# Side-chain replacements in a minibinder against ribonuclease VapC

The target is ribonuclease VapC from Actinomycetota.

Target sequence: MTVYYLDTSVALRALLGHSPSAADWIDGVSADPDHDLVTSRLLQTELTRVLRRERLPVALRNELLDVVDVLPVTDGVLAAAESIEPHVKTLDAVHLGSVIAAGLDATIVTHDAGMRAAAEHLGYPCHDPVSET

Starting minibinder sequence: MRRRRRDEERRGLLSEDWPVLIGLYRRLAALERLKRERNLDGDPEIDAMIEVVRAEIAMVEREREELARQQ

The predicted pose of the binder on its target:
Amino acid sequence: MTVYYLDTSVALRALLGHSPSAADWIDGVSADPDHDLVTSRLLQTELTRVLRRERLPVALRNELLDVVDVLPVTDGVLAAAESIEPHVKTLDAVHLGSVIAAGLDATIVTHDAGMRAAAEHLGYPCHDPVSET
Amino acid sequence: MRRRRRDEERRGLLSEDWPVLIGLYRRLAALERLKRERNLDGDPEIDAMIEVVRAEIAMVEREREELARQQ
Repeated sequence: MTVYYLDTSVALRALLGHSPSAADWIDGVSADPDHDLVTSRLLQTELTRVLRRERLPVALRNELLDVVDVLPVTDGVLAAAESIEPHVKTLDAVHLGSVIAAGLDATIVTHDAGMRAAAEHLGYPCHDPVSET
Repeated sequence: MRRRRRDEERRGLLSEDWPVLIGLYRRLAALERLKRERNLDGDPEIDAMIEVVRAEIAMVEREREELARQQ
């Protein structure tokens, strides 16, 4: 069982049709019973805000959210995010905090260099399906 | 609790017809922005273009719903 944590940089590019390779990767992982695809409730908020900004229907987010397990943003997640020593954007820290608080042995799936650097510093492997064609 | 969709009928949905549907919604948004920015309220040509795109969206959505039901 391999656990993948999906961040916003990959999710948005797949959802909005900007990365066919990320979309293919997500489809493949979600169809494989040996893999789990996990994210934060924060991702739902981030997707929704982008869809509203782009004047696209909010319901479009469901095509992605229906194939991932969504972790809640608890006080424990926020405390974990606050404890992250490497400099990282606040929302990225909340994503990593979700992995830490859940005790997940996860691969961080990201196209964001700052997220990747912070995750690797914390000892998490990373994967970028946007860059892999 | 959200149910994950991992059956074979869902395989490839983000990579097959989904980009077509997203492209249509983007085209619709672009036309509506053009209408607003160029003050084309009531212009029959841009309204006809918008309705064509809306009809294409409805067709793609109907086809996707039918595919989902065949399982």

All structures and effects on binding described here are computed predictions, and none has been measured.

1. The first trial makes the replacement R26F in helix 1 of the binder, where Arg26 lies against the target's Leu16 and His18, hydrogen bonding to His18 and the Leu16 backbone. Introducing R26F raises the predicted affinity, and the variant becomes the incumbent, the best design so far and the basis for further trials. Phe26 gives up the hydrogen bonds but stays against target Leu16 and reaches Glu54 and Leu56. A ring that covers these leucines probably suits the patch better than a flexible, charged chain.

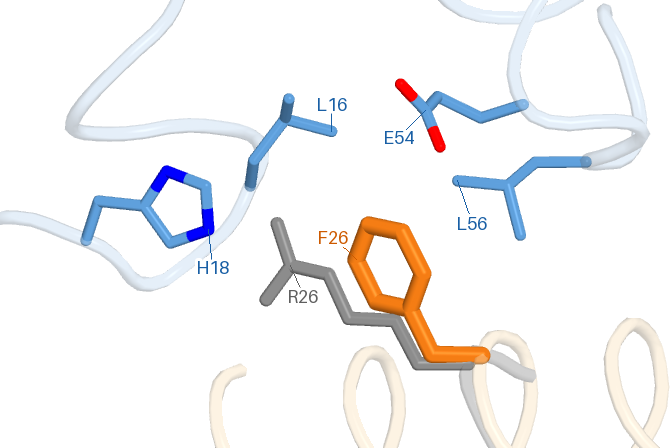
R26F beside target Leu16, His18, Glu54 and Leu56, with the old side chain gray, the new one orange and target residues blue. Each close-up shows one of several predicted models, with close polar atoms joined by dashes; the discussion ignores those that don't recur across predictions.

2. F26L exchanges that ring, which touches target Leu16, Glu54 and Leu56, for a branched aliphatic chain. In the F26L variant, predicted recognition of the target is poorer than in the incumbent, so Phe26 stays. Leu26 reaches only target Leu56, and the binder shifts. Hydrophobicity alone seems insufficient without the breadth to span the patch.

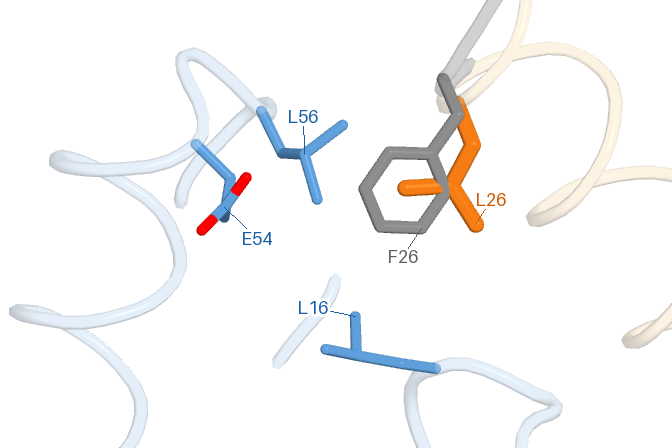
F26L with target Leu16, Glu54 and Leu56.

3. I22L alters a residue one turn earlier in helix 1, where Ile22 rests against target Leu16. Following I22L, the target is expected to be bound less well than by the incumbent, and Ile22 is retained. Leu22 still meets target Leu16, but the binder moves and its Phe26 loses contact with that residue. Moving the branch point of the side chain may disturb the fit of its neighbour.

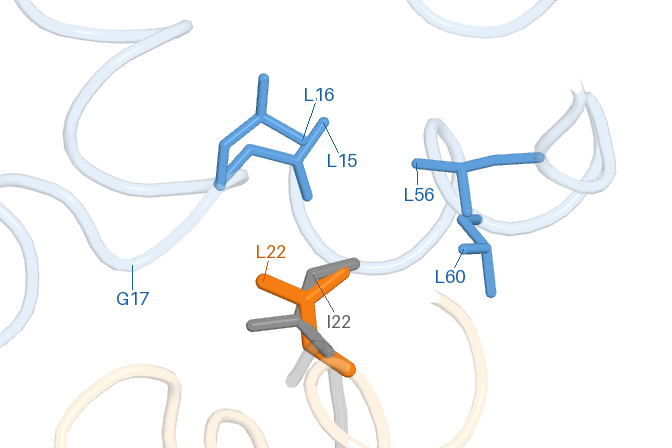
I22L among target Leu15, Leu16, Gly17, Leu56 and Leu60.

4. R36E reverses a charge farther along helix 1, where Arg36 lies against the target's likewise positive Arg55. When R36E is modelled, the complex is stabilized, and this variant becomes the incumbent. Glu36 forms a salt bridge with target Arg55, and turning repulsion into attraction is the likely source of the gain. It comes even though the binder's Arg33 now settles against the same target arginine.

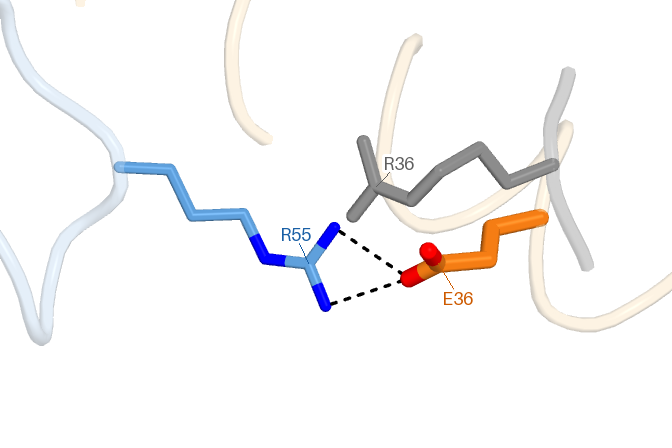
R36E beside target Arg55.

5. W18L replaces a helix 1 tryptophan that contacts target Leu15, Leu60 and Glu63 and hydrogen bonds to the Leu15 backbone. Under W18L, the interface is predicted to weaken, and the incumbent stands. Leu18 keeps only the contact with target Glu63. Binder Ile22 takes over from Tyr25 against target Leu60, while binder Ala29 parts from target Arg55. Leucine has neither the broad face of the indole nor its hydrogen-bond donor, which probably accounts for the loss.

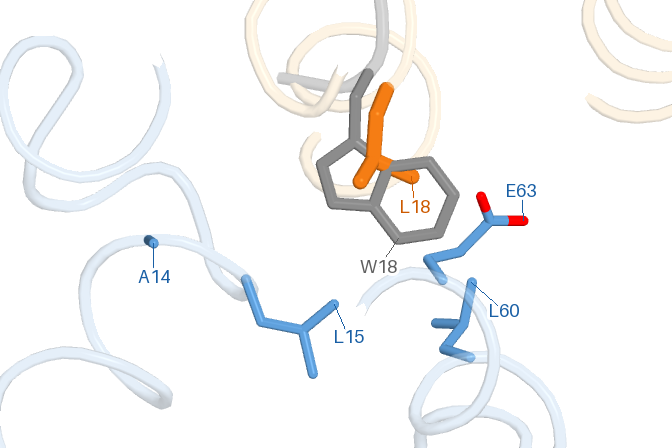
W18L with target Ala14, Leu15, Leu60 and Glu63.

6. R4A shortens a residue in the binder's N-terminal loop that only grazes target Val67. The R4A variant, set against the incumbent, is predicted to be an equivalent binder and is not carried forward. Ala4 has no lasting contact, although binder Leu14 now reaches target Leu15. The arginine appears to contribute little.

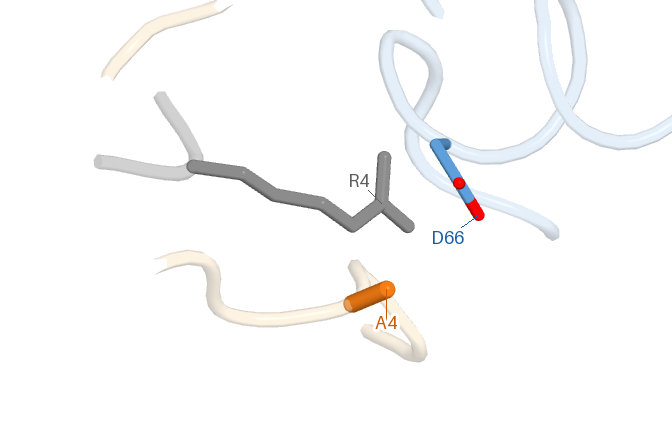
R4A near target Asp66, with the old binder superposed on the new pose.

7. L14M changes a loop residue that sits against target Ala23, Ile26 and Glu63, with its backbone hydrogen bonded to Asp27. Introducing L14M leaves the computed affinity about the same, so Leu14 stays. Met14 keeps the backbone bond but lies against target Pro20, Ala23 and Asp24. The binder shifts, its Leu13 covering target Ala23 and Ile26 while its Ser15 loses Ala23 and Asp24. The loop seems able to trade one arrangement for another of similar worth.

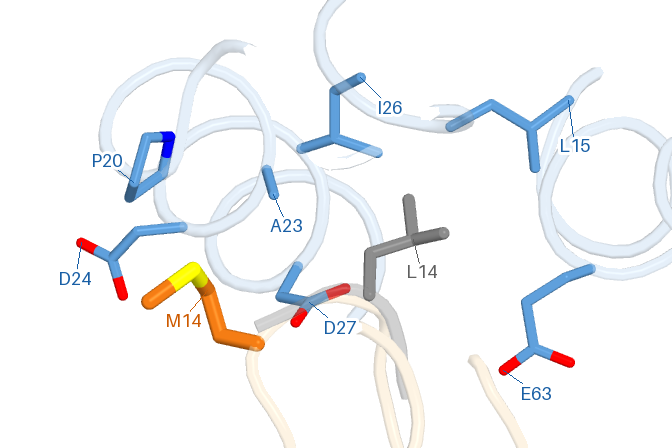
L14M with target Leu15, Pro20, Ala23, Asp24, Ile26, Asp27 and Glu63.

8. A29E places an acid in helix 1 where the small Ala29 touches target Arg55. In the A29E variant, predicted recognition is far poorer than in the incumbent, and the replacement is dropped. Glu29 keeps the contact and adds a salt bridge to target Arg55, so the contacts do not explain the result. One possibility is that fitting a larger, charged group into this space costs more than the ion pair returns.

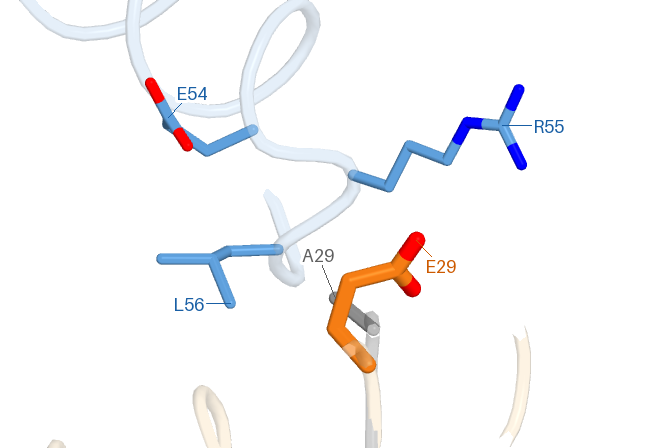
A29E beside target Glu54, Arg55 and Leu56.

9. R4A/W18L combines replacements at Arg4, which brushes target Val67, and Trp18, which engages target Leu15, Leu60 and Glu63. Following R4A/W18L, the target is expected to be bound less well than by the incumbent, and neither is kept. Ala4 finds no steady partner, Leu18 touches only target Glu63, and the binder moves, with the same contact changes along helix 1 as in trial 5. Since R4A alone is about neutral, the missing tryptophan is the probable cause.

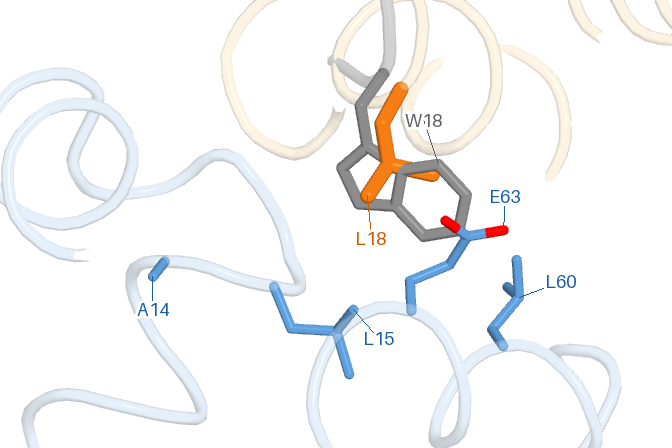
The W18L replacement of R4A/W18L, with target Ala14, Leu15, Leu60 and Glu63.

10. Y25S removes a helix 1 ring that lies against target Pro57 and Leu60. When Y25S is modelled, the complex is greatly destabilized, and Tyr25 is retained. Ser25 makes only glancing contact with target Leu56 and Leu60, and the binder is displaced. Aromatic rings sit well against proline and leucine, and a short polar side chain presumably leaves this nonpolar surface poorly covered.

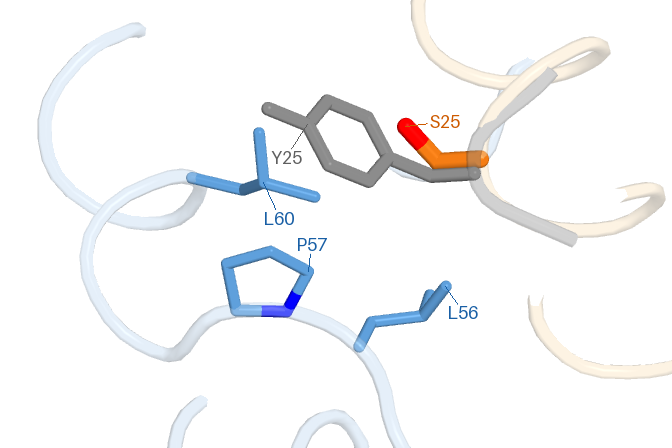
Y25S with target Leu56, Pro57 and Leu60.

11. R6W puts a large aromatic residue in the N-terminal loop, where the incumbent's Arg6 has no persistent target contact. Under R6W, the modelled interface becomes weaker, so Arg6 stays. Trp6 merely skims target Ser30 and Ala31, while binder Ser15 loses its hydrogen bond to target Asp24. The ring may unsettle the loop without finding a pocket in return.

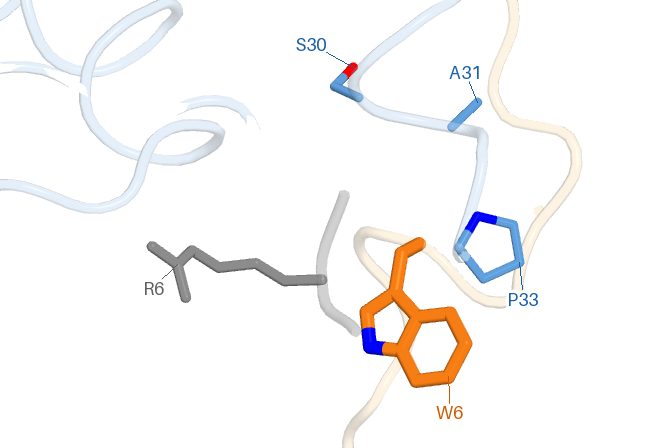
R6W near target Ser30, Ala31 and Pro33, with the old binder superposed on the new pose.

12. R33E/R64Y alters both helices. Arg33 in helix 1 lies against the like-charged target Arg55, and Arg64 in helix 2 forms a salt bridge with target Glu63. The variant, set against the incumbent, is predicted to be a much weaker binder and is discarded. Glu33 touches target Arg55 without forming a salt bridge, while Tyr64 contacts target Glu63 and hydrogen bonds to it. Losing the ion pair at position 64 is a plausible cost, but neither replacement is tried alone, so either or both may be responsible.

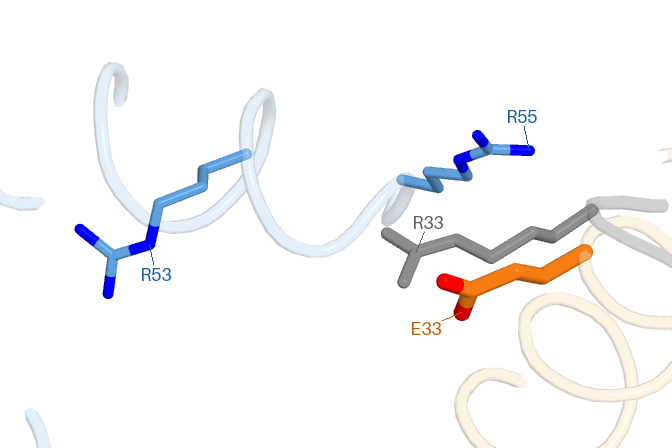
The R33E replacement of R33E/R64Y, with target Arg53 and Arg55.

13. A29Y returns to the binder alanine beside target Arg55, this time with an aromatic side chain. Introducing A29Y sharply lowers the predicted affinity, and the incumbent is unchanged. The variant cannot be placed reliably on the target, so no contacts can be assigned to Tyr29. Together with A29E, the result suggests that there is little room here.

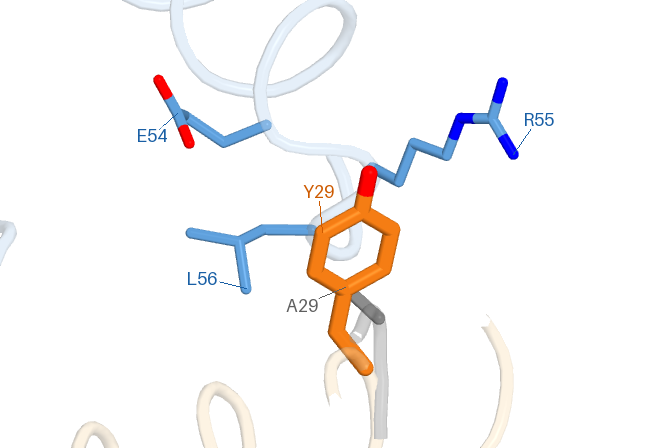
A29Y with target Glu54, Arg55 and Leu56.

14. L14F enlarges the loop leucine that touches target Ala23, Ile26 and Glu63 and bonds through its backbone to Asp27. In the L14F variant, computed recognition roughly equals that of the incumbent, which is retained. Phe14 preserves the backbone bond and spreads over target Ala14, Leu15, Ala23, Ile26 and Asp27. Binder Leu13 gains target Leu64, but binder Ser15 again loses Ala23 and Asp24. As with methionine, gains and losses appear to cancel.

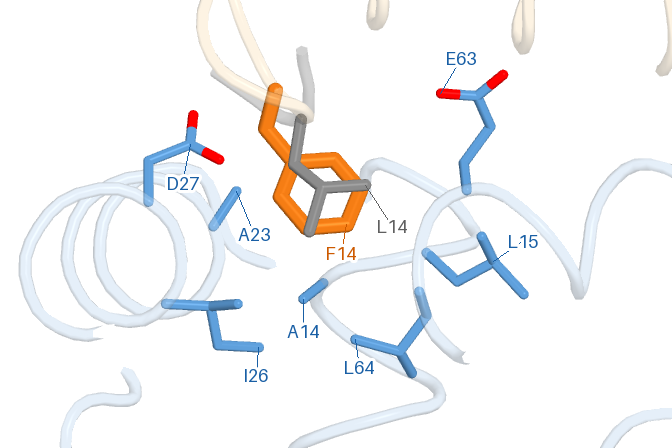
L14F among target Ala14, Leu15, Ala23, Ile26, Asp27, Glu63 and Leu64.

15. A29G removes the methyl group of Ala29, the binder residue resting on target Arg55. Following A29G, the target is expected to be bound far less well than by the incumbent, so alanine stays. Gly29 scarcely reaches target Arg55, and the binder shifts. Glycine may both leave a gap and loosen the helix. With larger and smaller residues all disfavored, this position seems to need a compact side chain that supports a helix.

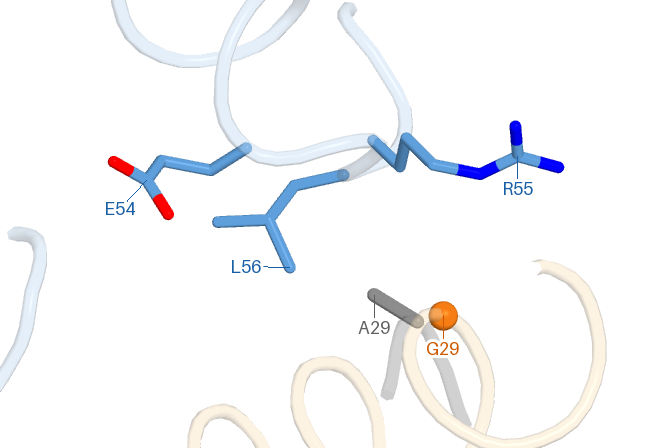
A29G beside target Glu54, Arg55 and Leu56.

16. R3H lies near the binder's N terminus, where Arg3 hydrogen bonds to the backbone of target Ser30 and touches Pro33. When R3H is modelled, the stability of the complex is essentially unaffected, and the replacement is not adopted. His3 holds no steady contact, and the binder adjusts its position. The arginine's contacts seem to be worth little, perhaps because the chain end is mobile.

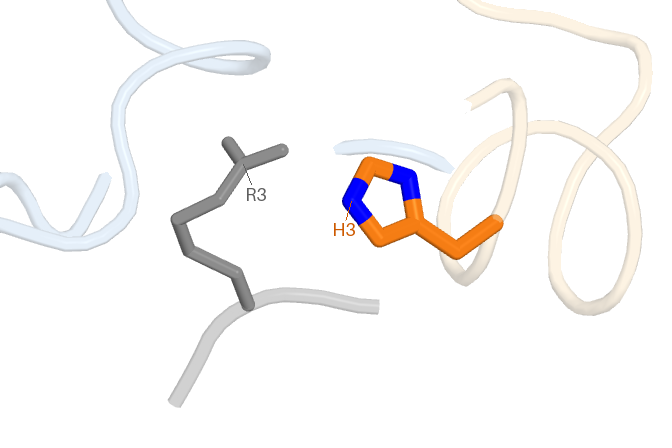
R3H with the old binder superposed on the new pose and no target residue near enough to draw.

17. R5K/L13G changes two loop residues: Arg5, which has no lasting target contact, and Leu13, which leans on target Glu63. Under R5K/L13G, the interface is predicted to strengthen, and the variant becomes the incumbent. Lys5 only brushes target Ser30 and Ala31, whereas the Gly13 backbone hydrogen bonds to target Glu63. Binder Leu14 gains target Leu15 and binder Ile22 gains target Leu60, while binder Ser15 no longer rests on target Ala23 and Asp24. Glycine's flexibility may let the loop settle more favorably, although the effects of the two replacements cannot be separated.

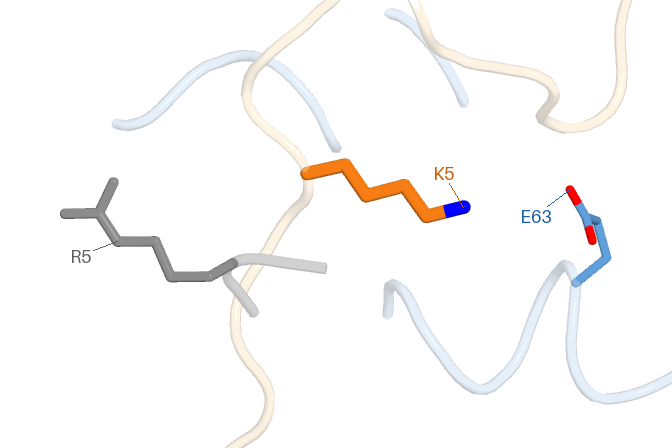
The R5K replacement of R5K/L13G and target Glu63, with the old binder superposed on the new pose.

18. W18L is now made in the new incumbent, whose Trp18 still contacts target Leu15, Leu60 and Glu63 and bonds to the Leu15 backbone. Set against this incumbent, the variant is predicted to be a weaker binder, and Trp18 is kept. Leu18 again meets only target Glu63. Binder Ser15 recovers target Ala23 and Asp24, but binder Gly13 loses its bond to target Glu63, and binder Leu14 leaves target Leu15. The tryptophan may therefore help to position the adjoining loop as well.

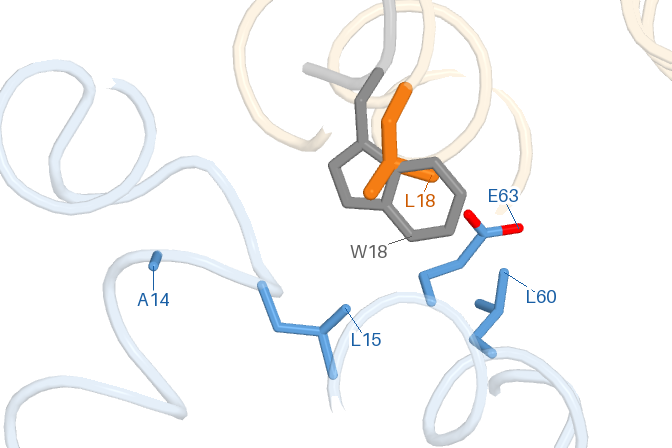
W18L in the design carrying R5K/L13G, with target Ala14, Leu15, Leu60 and Glu63.

19. E9L substitutes a hydrophobic residue for a loop glutamate with no regular partner on the target. Introducing E9L keeps the predicted affinity about level, and the incumbent stands. Leu9 reaches target Val67, and binder Arg6 meets target Ala31. These added contacts bring no evident benefit, possibly because they lie at the exposed edge of the interface.

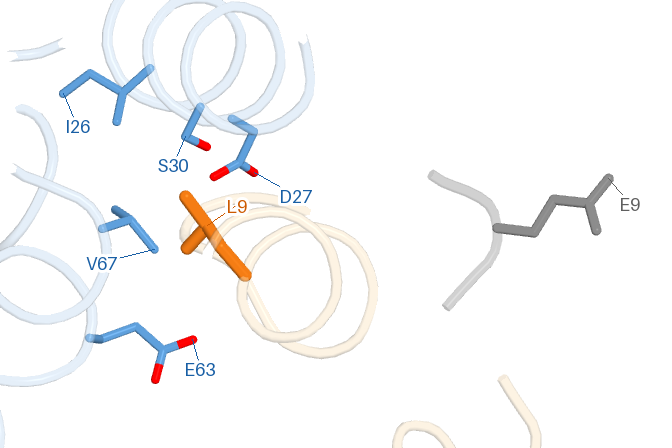
E9L with target Ile26, Asp27, Ser30, Glu63 and Val67, and the old binder superposed on the new pose.

The best design overall is the incumbent from trial 17, carrying R5K/L13G/R26F/R36E. It is predicted to bind far better than the starting design, and its interface is modelled with confidence.

Final sequence: MRRRKRDEERRGGLSEDWPVLIGLYFRLAALERLKEERNLDGDPEIDAMIEVVRAEIAMVEREREELARQQ

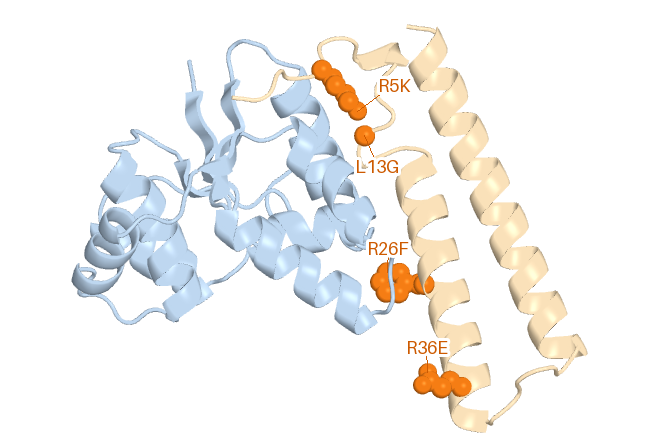
The whole final complex, with the target pale blue, the binder pale orange and side chains that differ from the start shown as orange spheres.

The predictions favor a binder whose first helix covers the target's nonpolar surface at Leu15, Leu16, Leu56, Pro57 and Leu60 with closely fitted side chains. On the binder, this means tryptophan at position 18 for both its breadth and its hydrogen bond, isoleucine at 22, and aromatic rings at 25 and 26. Near target Arg55, they favor alanine at binder position 29 and an acid at 36. The placement of that acid matters, since a salt bridge to the same arginine from position 29 accompanies a large predicted loss.

In the binder's loop, the favored design has backbone hydrogen bonds from Gly13 to target Glu63 and from Leu14 and Ser15 to target Asp27, although Gly13 is tested only together with Lys5. Binder position 14 accepts leucine, methionine or phenylalanine, and the replacements at 3, 4 and 9 make little difference. The predictions argue against leucine at binder positions 18, 22 or 26, serine at 25, added bulk or glycine at 29, a positive charge at 36 and tryptophan at 6. They also disfavor R33E/R64Y as a pair, so the cautious choice is to keep the salt bridge from binder Arg64 to target Glu63.